A minibinder against a betaproteobacterial thioredoxin family protein

The binder covers a surface of this thioredoxin family protein made up of a short strand, an arginine-bearing loop, one face of a helix and the loop beyond it. It is a 68-residue miniprotein that meets the target mainly through three strands. All structures and binding effects described here come from computation, not experiment.

Target sequence: MNHAPQGDLAPVTVVCLCAEWCGVCRDYVQAFRQVQERIPHARMIWIDVEDEADLLHPLEVENFPTVLIAVDGRPRFFGPLRPQLETLERLIRAQMTAADPSPLSDRSVSELADRILAAKART

Starting binder: QTGLEKVFEQYGIEYDPNPKYYVEDAWYDEDDDIVEVILRKKGYNTYYFELTPEQYEEFMAELEELNQ

A model of the two together, with the target as the first chain:
């Protein structure tokens, strides 16, 4: 019920889709954790695509890392990135400066974002 | 086909003279000799891509023309 006047920052969720069998992913997890420290209000979620296959179905991730960024519950970015800390940090911050962002037009990405946010928000 | 048109085609960006596009961020990675670019369609999504420095220079010149 509380309608706190806390409109300074829209909720930001950052999801990395990766696989433990991928060496790039094993190296990247530390960069991902460091970005969390640099942007503490972002919710950073790491998903192993083998462990969470049911959640991701029918999405097939072919390139790692693949990142989804949602702002205020709406996806703003989905795609592969260079596995670099600076790339991710700058991309996240770019999403937070949008004054009037529109969601991605891809329905499958929006449905994926909804499933992930619902599944991870309760845990 | 201009450098900007090649990027738009490669990344599935539909040309639309309104709203305008602008570079939200761009930075040079010395190790791989690339410029990483975050492009924003004003009021819409962002796109991420990588260009050589030469491609980036062409892209920026063409983007300036597009936005006029």

Initially, binder Trp27, Ile38 and Tyr48 lie against the target helix, with Tyr48 also reaching target Phe77 and Leu81. Binder Asp25 forms a salt bridge with target Arg90, while binder Asp29, Asp32, Glu36 and Glu50 surround target Arg82. Each candidate adds substitutions to the baseline, the best design so far, which begins as this starting binder.

Candidate 1 combines p.Glu36Met, p.Arg40Lys, p.Asn45Ser and p.Tyr48Glu, and the modelled interface deteriorates sharply. No reliable bound structure emerges. Methionine cannot reproduce the salt bridge from binder Glu36 to target Arg82, and glutamate at 48 puts a charge where a ring lay against target Phe77 and Leu81. Either could be costly, but their effects cannot be separated.

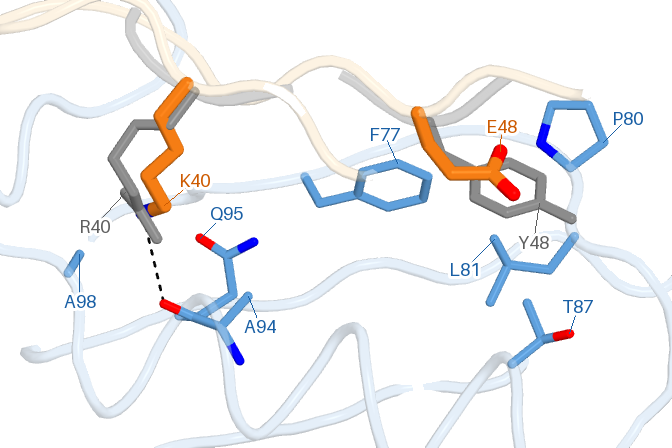
Binder substitutions p.Tyr48Glu and p.Arg40Lys near target Phe77, Leu81 and Ala94, with old side chains gray, new ones orange and target residues blue. Throughout, dashed lines are the polar contacts of just the one model drawn; the text goes by what most predictions agree on, which may be fewer bonds.

Candidate 2, p.Glu24Gln with p.Tyr48Phe, is predicted to be neutral, so the baseline stands. Binder Phe48 keeps the tyrosine's contacts and adds target Arg82, suggesting that the ring matters more than its hydroxyl. Binder Gln24 hydrogen bonds to target Gln95 instead of Thr97, while binder Ile38 loses some of its helix packing.

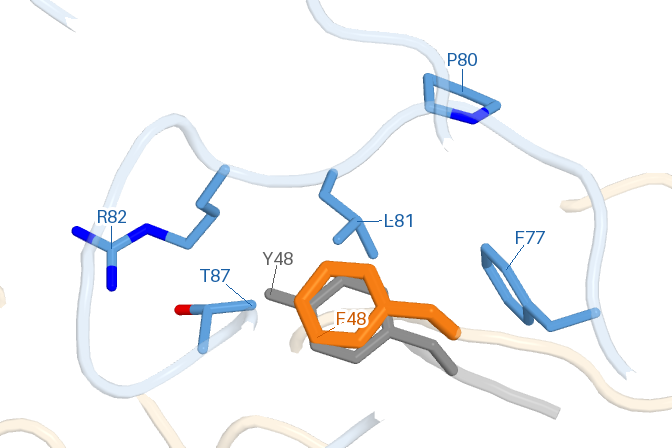
Binder p.Tyr48Phe beside target Phe77, Leu81, Arg82 and Thr87.

With p.Glu36Lys, p.Gly43Leu and p.Glu50Ser, candidate 3 is a much poorer predicted binder. Its placement is uncertain, but the old contacts suggest why: two acids beside target Arg82 disappear, one replaced by a potentially repulsive positive charge. Leucine also adds bulk to the binder loop where the Gly43 backbone bonded to target Ser102.

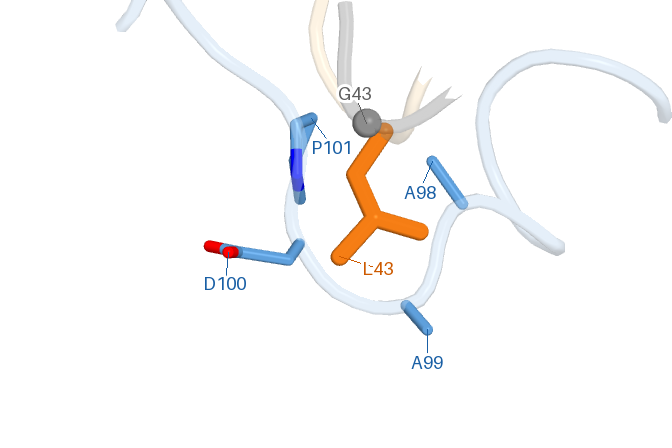
Binder p.Gly43Leu overlaid on the earlier pose, near target Ala98, Ala99, Asp100 and Pro101.

Candidate 4 carries p.Asp29Asn and p.Arg40Asp, and the modelled interface improves. Binder Asn29 trades a salt bridge with target Arg82 for a hydrogen bond to Gln84. On the binder's second strand, Asp40 gives up a bond to the backbone of target Ala94 and pairs with target Arg76, which also gains hydrogen bonds from binder Tyr44 and Thr46. Engaging this arginine may outweigh the reduced contact around Arg82, including binder Glu36's lost salt bridge. Both substitutions enter the baseline.

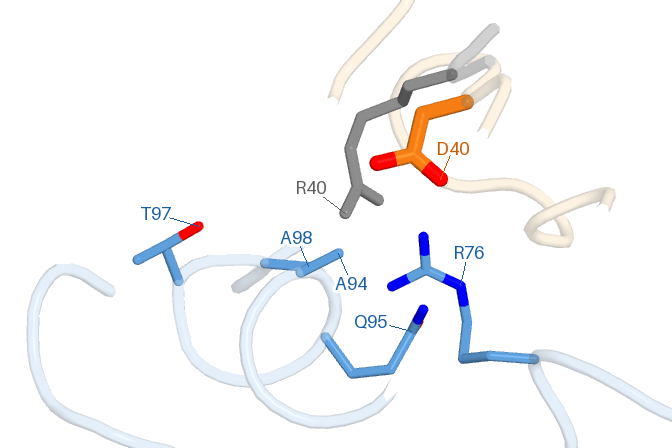
Binder p.Arg40Asp with target Arg76, Ala94 and Gln95.

Candidate 5 brings p.Asp25Gly, p.Asn29Gln, p.Tyr44Phe and p.Tyr48Phe, for a large predicted loss. The complex cannot be modelled with confidence. Since Phe48 appeared in a neutral candidate, suspicion falls more on the others, particularly Gly25, which removes the salt bridge to target Arg90 and may loosen the binder's first strand.

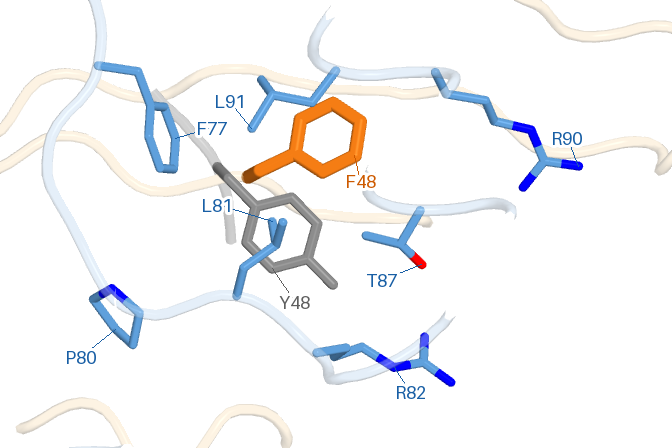
Binder p.Tyr48Phe among target Phe77, Leu81, Thr87 and Leu91.

In candidate 6, p.Asp32Leu, p.Glu36Gln, p.Gly43Glu and p.Glu50Ala are together strongly disfavored by the calculation. No dependable pose is found. Binder Asp32 and Glu50 both formed salt bridges with target Arg82, and neutralizing them along with Glu36 probably leaves that arginine without a complementary surface.

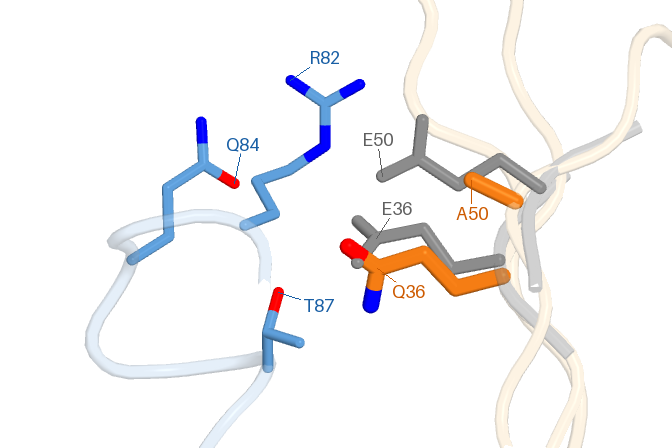
Binder p.Glu36Gln and p.Glu50Ala superimposed on the earlier pose, with target Arg82, Gln84 and Thr87.

Candidate 7 pairs p.Glu36Tyr with p.Gly43Asn and is predicted to be highly deleterious. Again the binder has no convincing placement. A bulky ring may not fit where binder Glu36 bonded to target Thr87, and the loop facing target Ser102 may need glycine's backbone freedom.

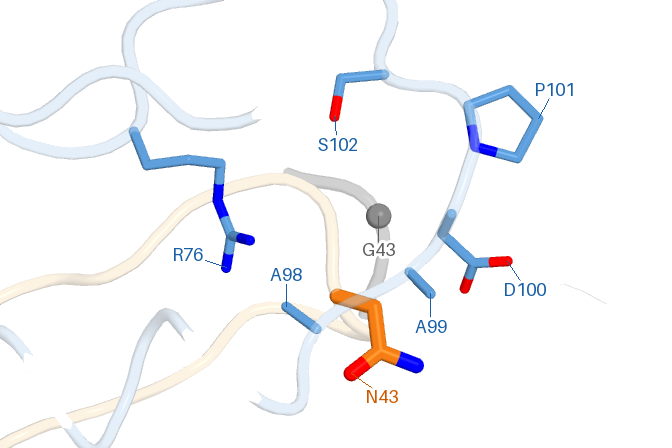
Binder p.Gly43Asn laid onto the earlier pose, near target Asp100, Pro101 and Ser102.

Candidate 8, with p.Pro19Ala, p.Asp31Glu and p.Asn45Gly, is a better predicted binder and becomes the baseline. Binder Ala19 has no steady target contact, and Glu31 only grazes target Gln84. Glycine at 45 gives up a hydrogen bond to target Ser105, but may let the third strand settle differently: binder Thr46 now packs against target Phe77, and binder Lys42 pairs with target Asp100. The salt bridge from binder Asp40 to target Arg76 disappears, so it is apparently dispensable.

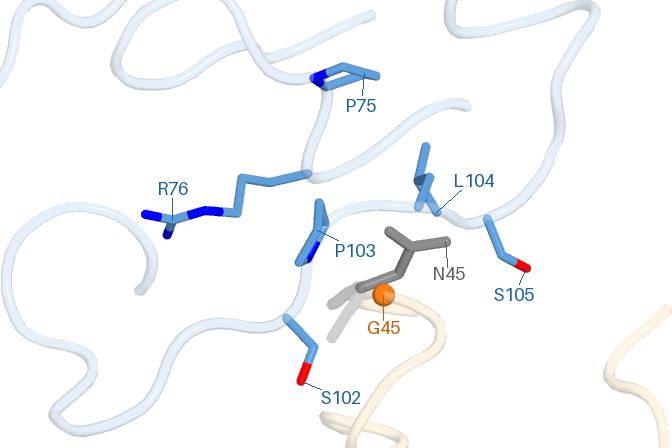
Binder p.Asn45Gly beside target Arg76 and the stretch from Ser102 to Ser105.

Candidate 9 introduces p.Asp25Leu, p.Asp32Lys, p.Glu36Asp and p.Tyr44Ala, and the predicted loss is large. No trustworthy complex results. The acids that paired with target Arg90 and Arg82 become hydrophobic and positive, respectively. That seems a likelier cause than trimming binder Tyr44, which only brushed the target.

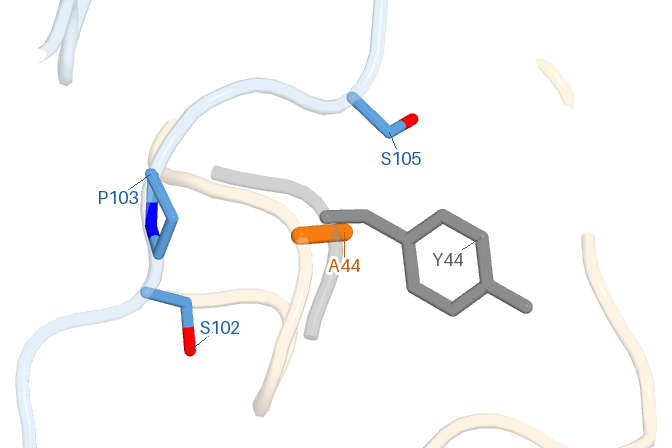
Binder p.Tyr44Ala placed on the earlier pose, near target Ser102, Pro103 and Ser105.

For candidate 10, p.Glu36Asp plus p.Glu50Asp, the modelled interface deteriorates greatly. Both side chains keep their charge but are one methylene shorter. Binder residue 36 loses its hydrogen bond to target Thr87, residue 50 loses its salt bridge to target Arg82, and both aspartates scarcely reach that arginine. Charge alone seems insufficient without glutamate's length at one or both positions.

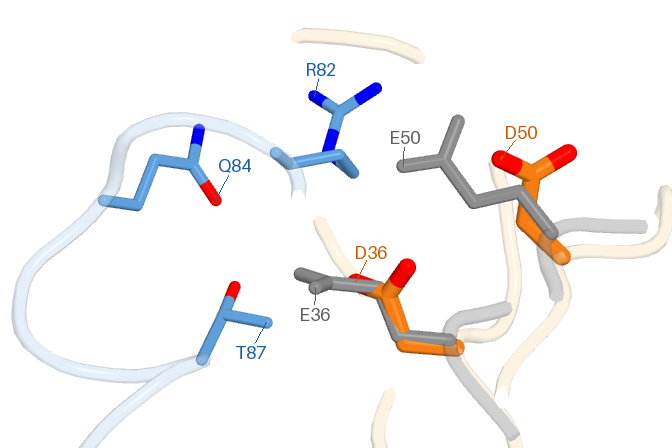
Binder p.Glu36Asp and p.Glu50Asp facing target Arg82, Gln84 and Thr87.

Candidate 11 restores two starting residues through p.Asn29Asp and p.Gly45Asn, and is a poorer predicted binder. Binder Asp29 leaves target Gln84 and regains Arg82, while binder Asn45 rests on target Leu104. However, the salt bridges from binder Glu50 to target Arg82 and binder Lys42 to target Asp100 vanish. Another acid beside Arg82 may simply compete with those already there.

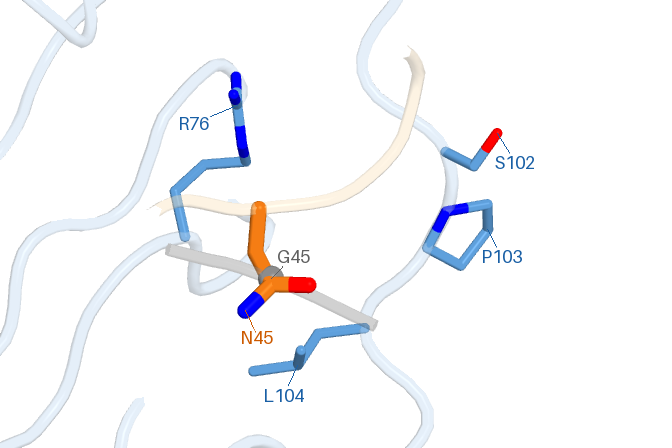
Binder p.Gly45Asn with target Arg76, Ser102, Pro103 and Leu104.

Candidate 12 makes p.Ile38Gln and p.Lys42Glu, a combination heavily disfavored by the calculation. The binding mode is left unresolved. Binder Ile38 sat against target Arg90, Leu91 and Ala94, a largely nonpolar patch that should suit a polar amide less well. Binder Glu42 would also turn an attraction to target Asp100 into repulsion.

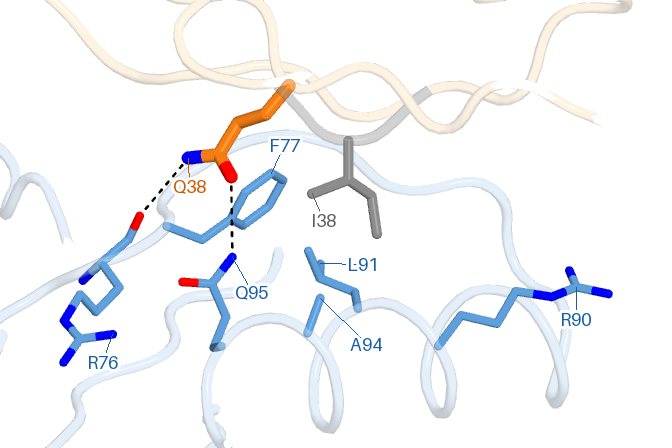
Binder p.Ile38Gln near target Arg90, Leu91 and Ala94.

The substitutions in candidate 13, p.Gly43Ser and p.Tyr48Leu, produce a large predicted loss. Binder Leu48 still meets target Phe77 and Leu81 but no longer Thr87, suggesting that it fills the site less fully than a ring. Binder Ser43 bonds to target Asp100, replacing glycine's backbone bond to target Ser102, and binder Lys42 loses its salt bridge.

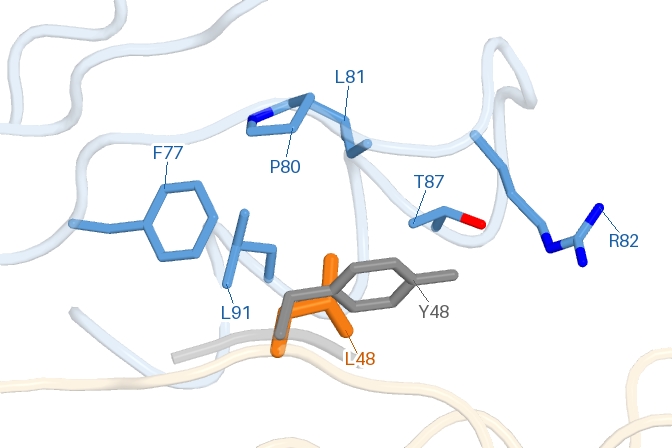
Binder p.Tyr48Leu with target Phe77, Leu81 and Thr87.

Candidate 14, p.Ile34Met with p.Tyr44Trp, is predicted to be deleterious. Binder Met34 skims target Arg82 just as isoleucine did, and binder Trp44 packs against target Ser105. Binder Glu31 and Glu36 even gain polar interactions with target Gln84 and Arg82, respectively, so the contacts do not explain this result.

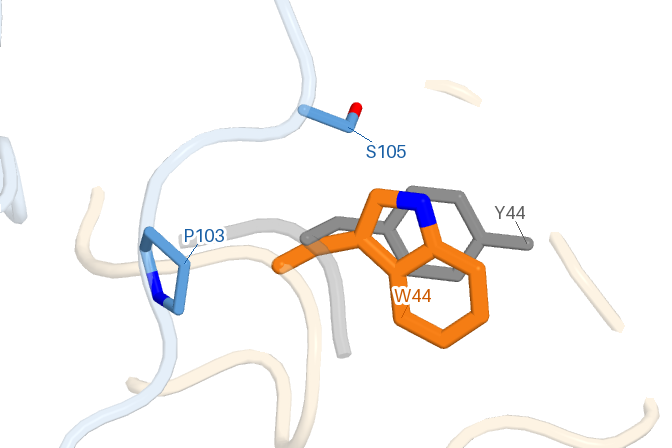
Binder p.Tyr44Trp beside target Pro103 and Ser105.

Candidate 15 combines p.Asp25Glu, p.Glu36Thr, p.Gly45Met and p.Thr46Asp and is a far poorer predicted binder. It adopts a different pose. Binder Met45 lies against target Leu59, Thr66, Phe78 and Gly79, and the backbone pairing of binder residue 46 moves from target Arg76 to Phe78. Binder Glu25 meets target Gln95 instead of Arg90, while binder Thr36 has no steady partner. The new contacts apparently fail to compensate for those abandoned.

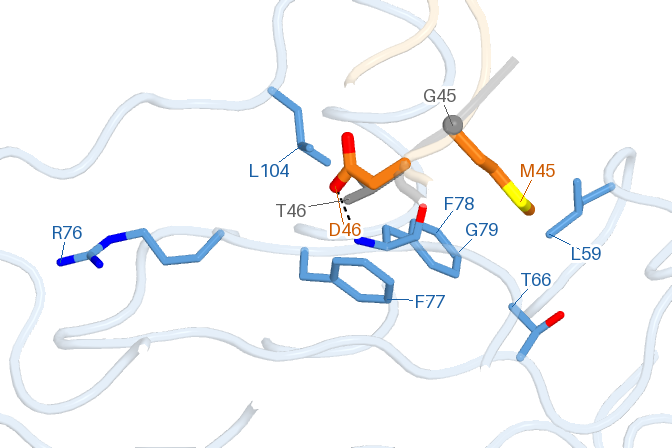
Binder p.Thr46Asp and p.Gly45Met, with the old binder laid onto the new pose, near target Leu59, Thr66, Arg76 and Phe78.

Candidate 16 carries p.Gly3Met, p.Pro17Glu, p.Glu24Leu and p.Thr52Ser, giving a predicted gain that makes it the baseline. Binder Glu24 had only faint contact with target Ala98, whereas Leu24 packs on target Ala94, plausibly extending the hydrophobic contact along the helix. Binder Thr46 stops packing on target Phe77. The other substitutions make no steady target contact but could affect the binder's fold, so leucine cannot take sole credit.

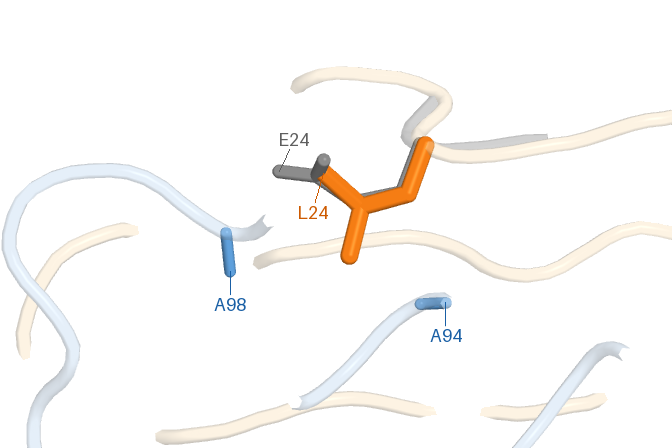
Binder p.Glu24Leu next to target Ala94 and Ala98.

Candidate 16 is the best design overall, accumulating the substitutions of candidates 4, 8 and 16. It is a far better predicted binder than the starting design, and its interface is modelled with confidence.

Final binder: QTMLEKVFEQYGIEYDENAKYYVLDAWYNEEDDIVEVILDKKGYGTYYFELSPEQYEEFMAELEELNQ

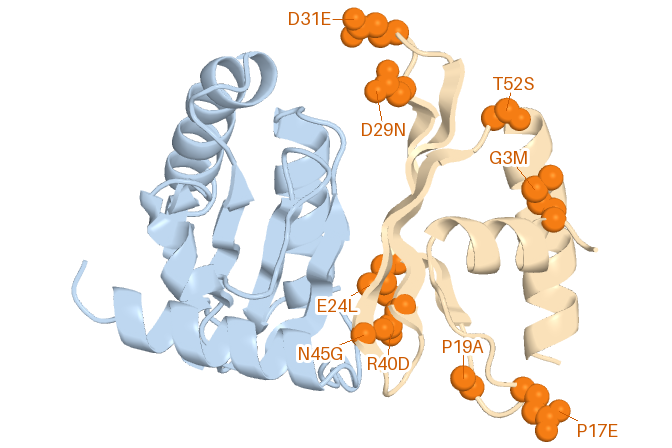
The whole final complex, with the target pale blue, the binder pale orange and side chains that differ from the start as orange spheres.

The predictions favor a binder that covers the target helix with nonpolar side chains: Trp27 on target Thr87 and Arg90, Ile38 on target Arg90, Leu91 and Ala94, and Leu24 on target Ala94. Binder position 48 appears to need an aromatic ring against target Phe77, Leu81 and Thr87, with tyrosine retained and phenylalanine seemingly tolerated.

Around that core, they favor well-placed polar groups. Binder Asp25 pairs with target Arg90, and binder Asp32 and Glu50 with target Arg82. Binder Glu36 bonds to target Thr87, neutral Asn29 to target Gln84, and Thr46 to target Gln95 and the Arg76 backbone. Facing the target's loop beyond the helix, the preferred binder residues are Lys42, near target Asp100, and glycines at 43 and 45.

Because substitutions always came in groups, these individual preferences remain inferences. Every candidate that replaces binder Glu36 or Gly43 shows a large predicted loss. The calculations also argue against removing, shortening or reversing the acids at binder positions 25, 32 and 50, putting polar side chains at 38 or 48 in place of the nonpolar packing, and adding bulk at 45.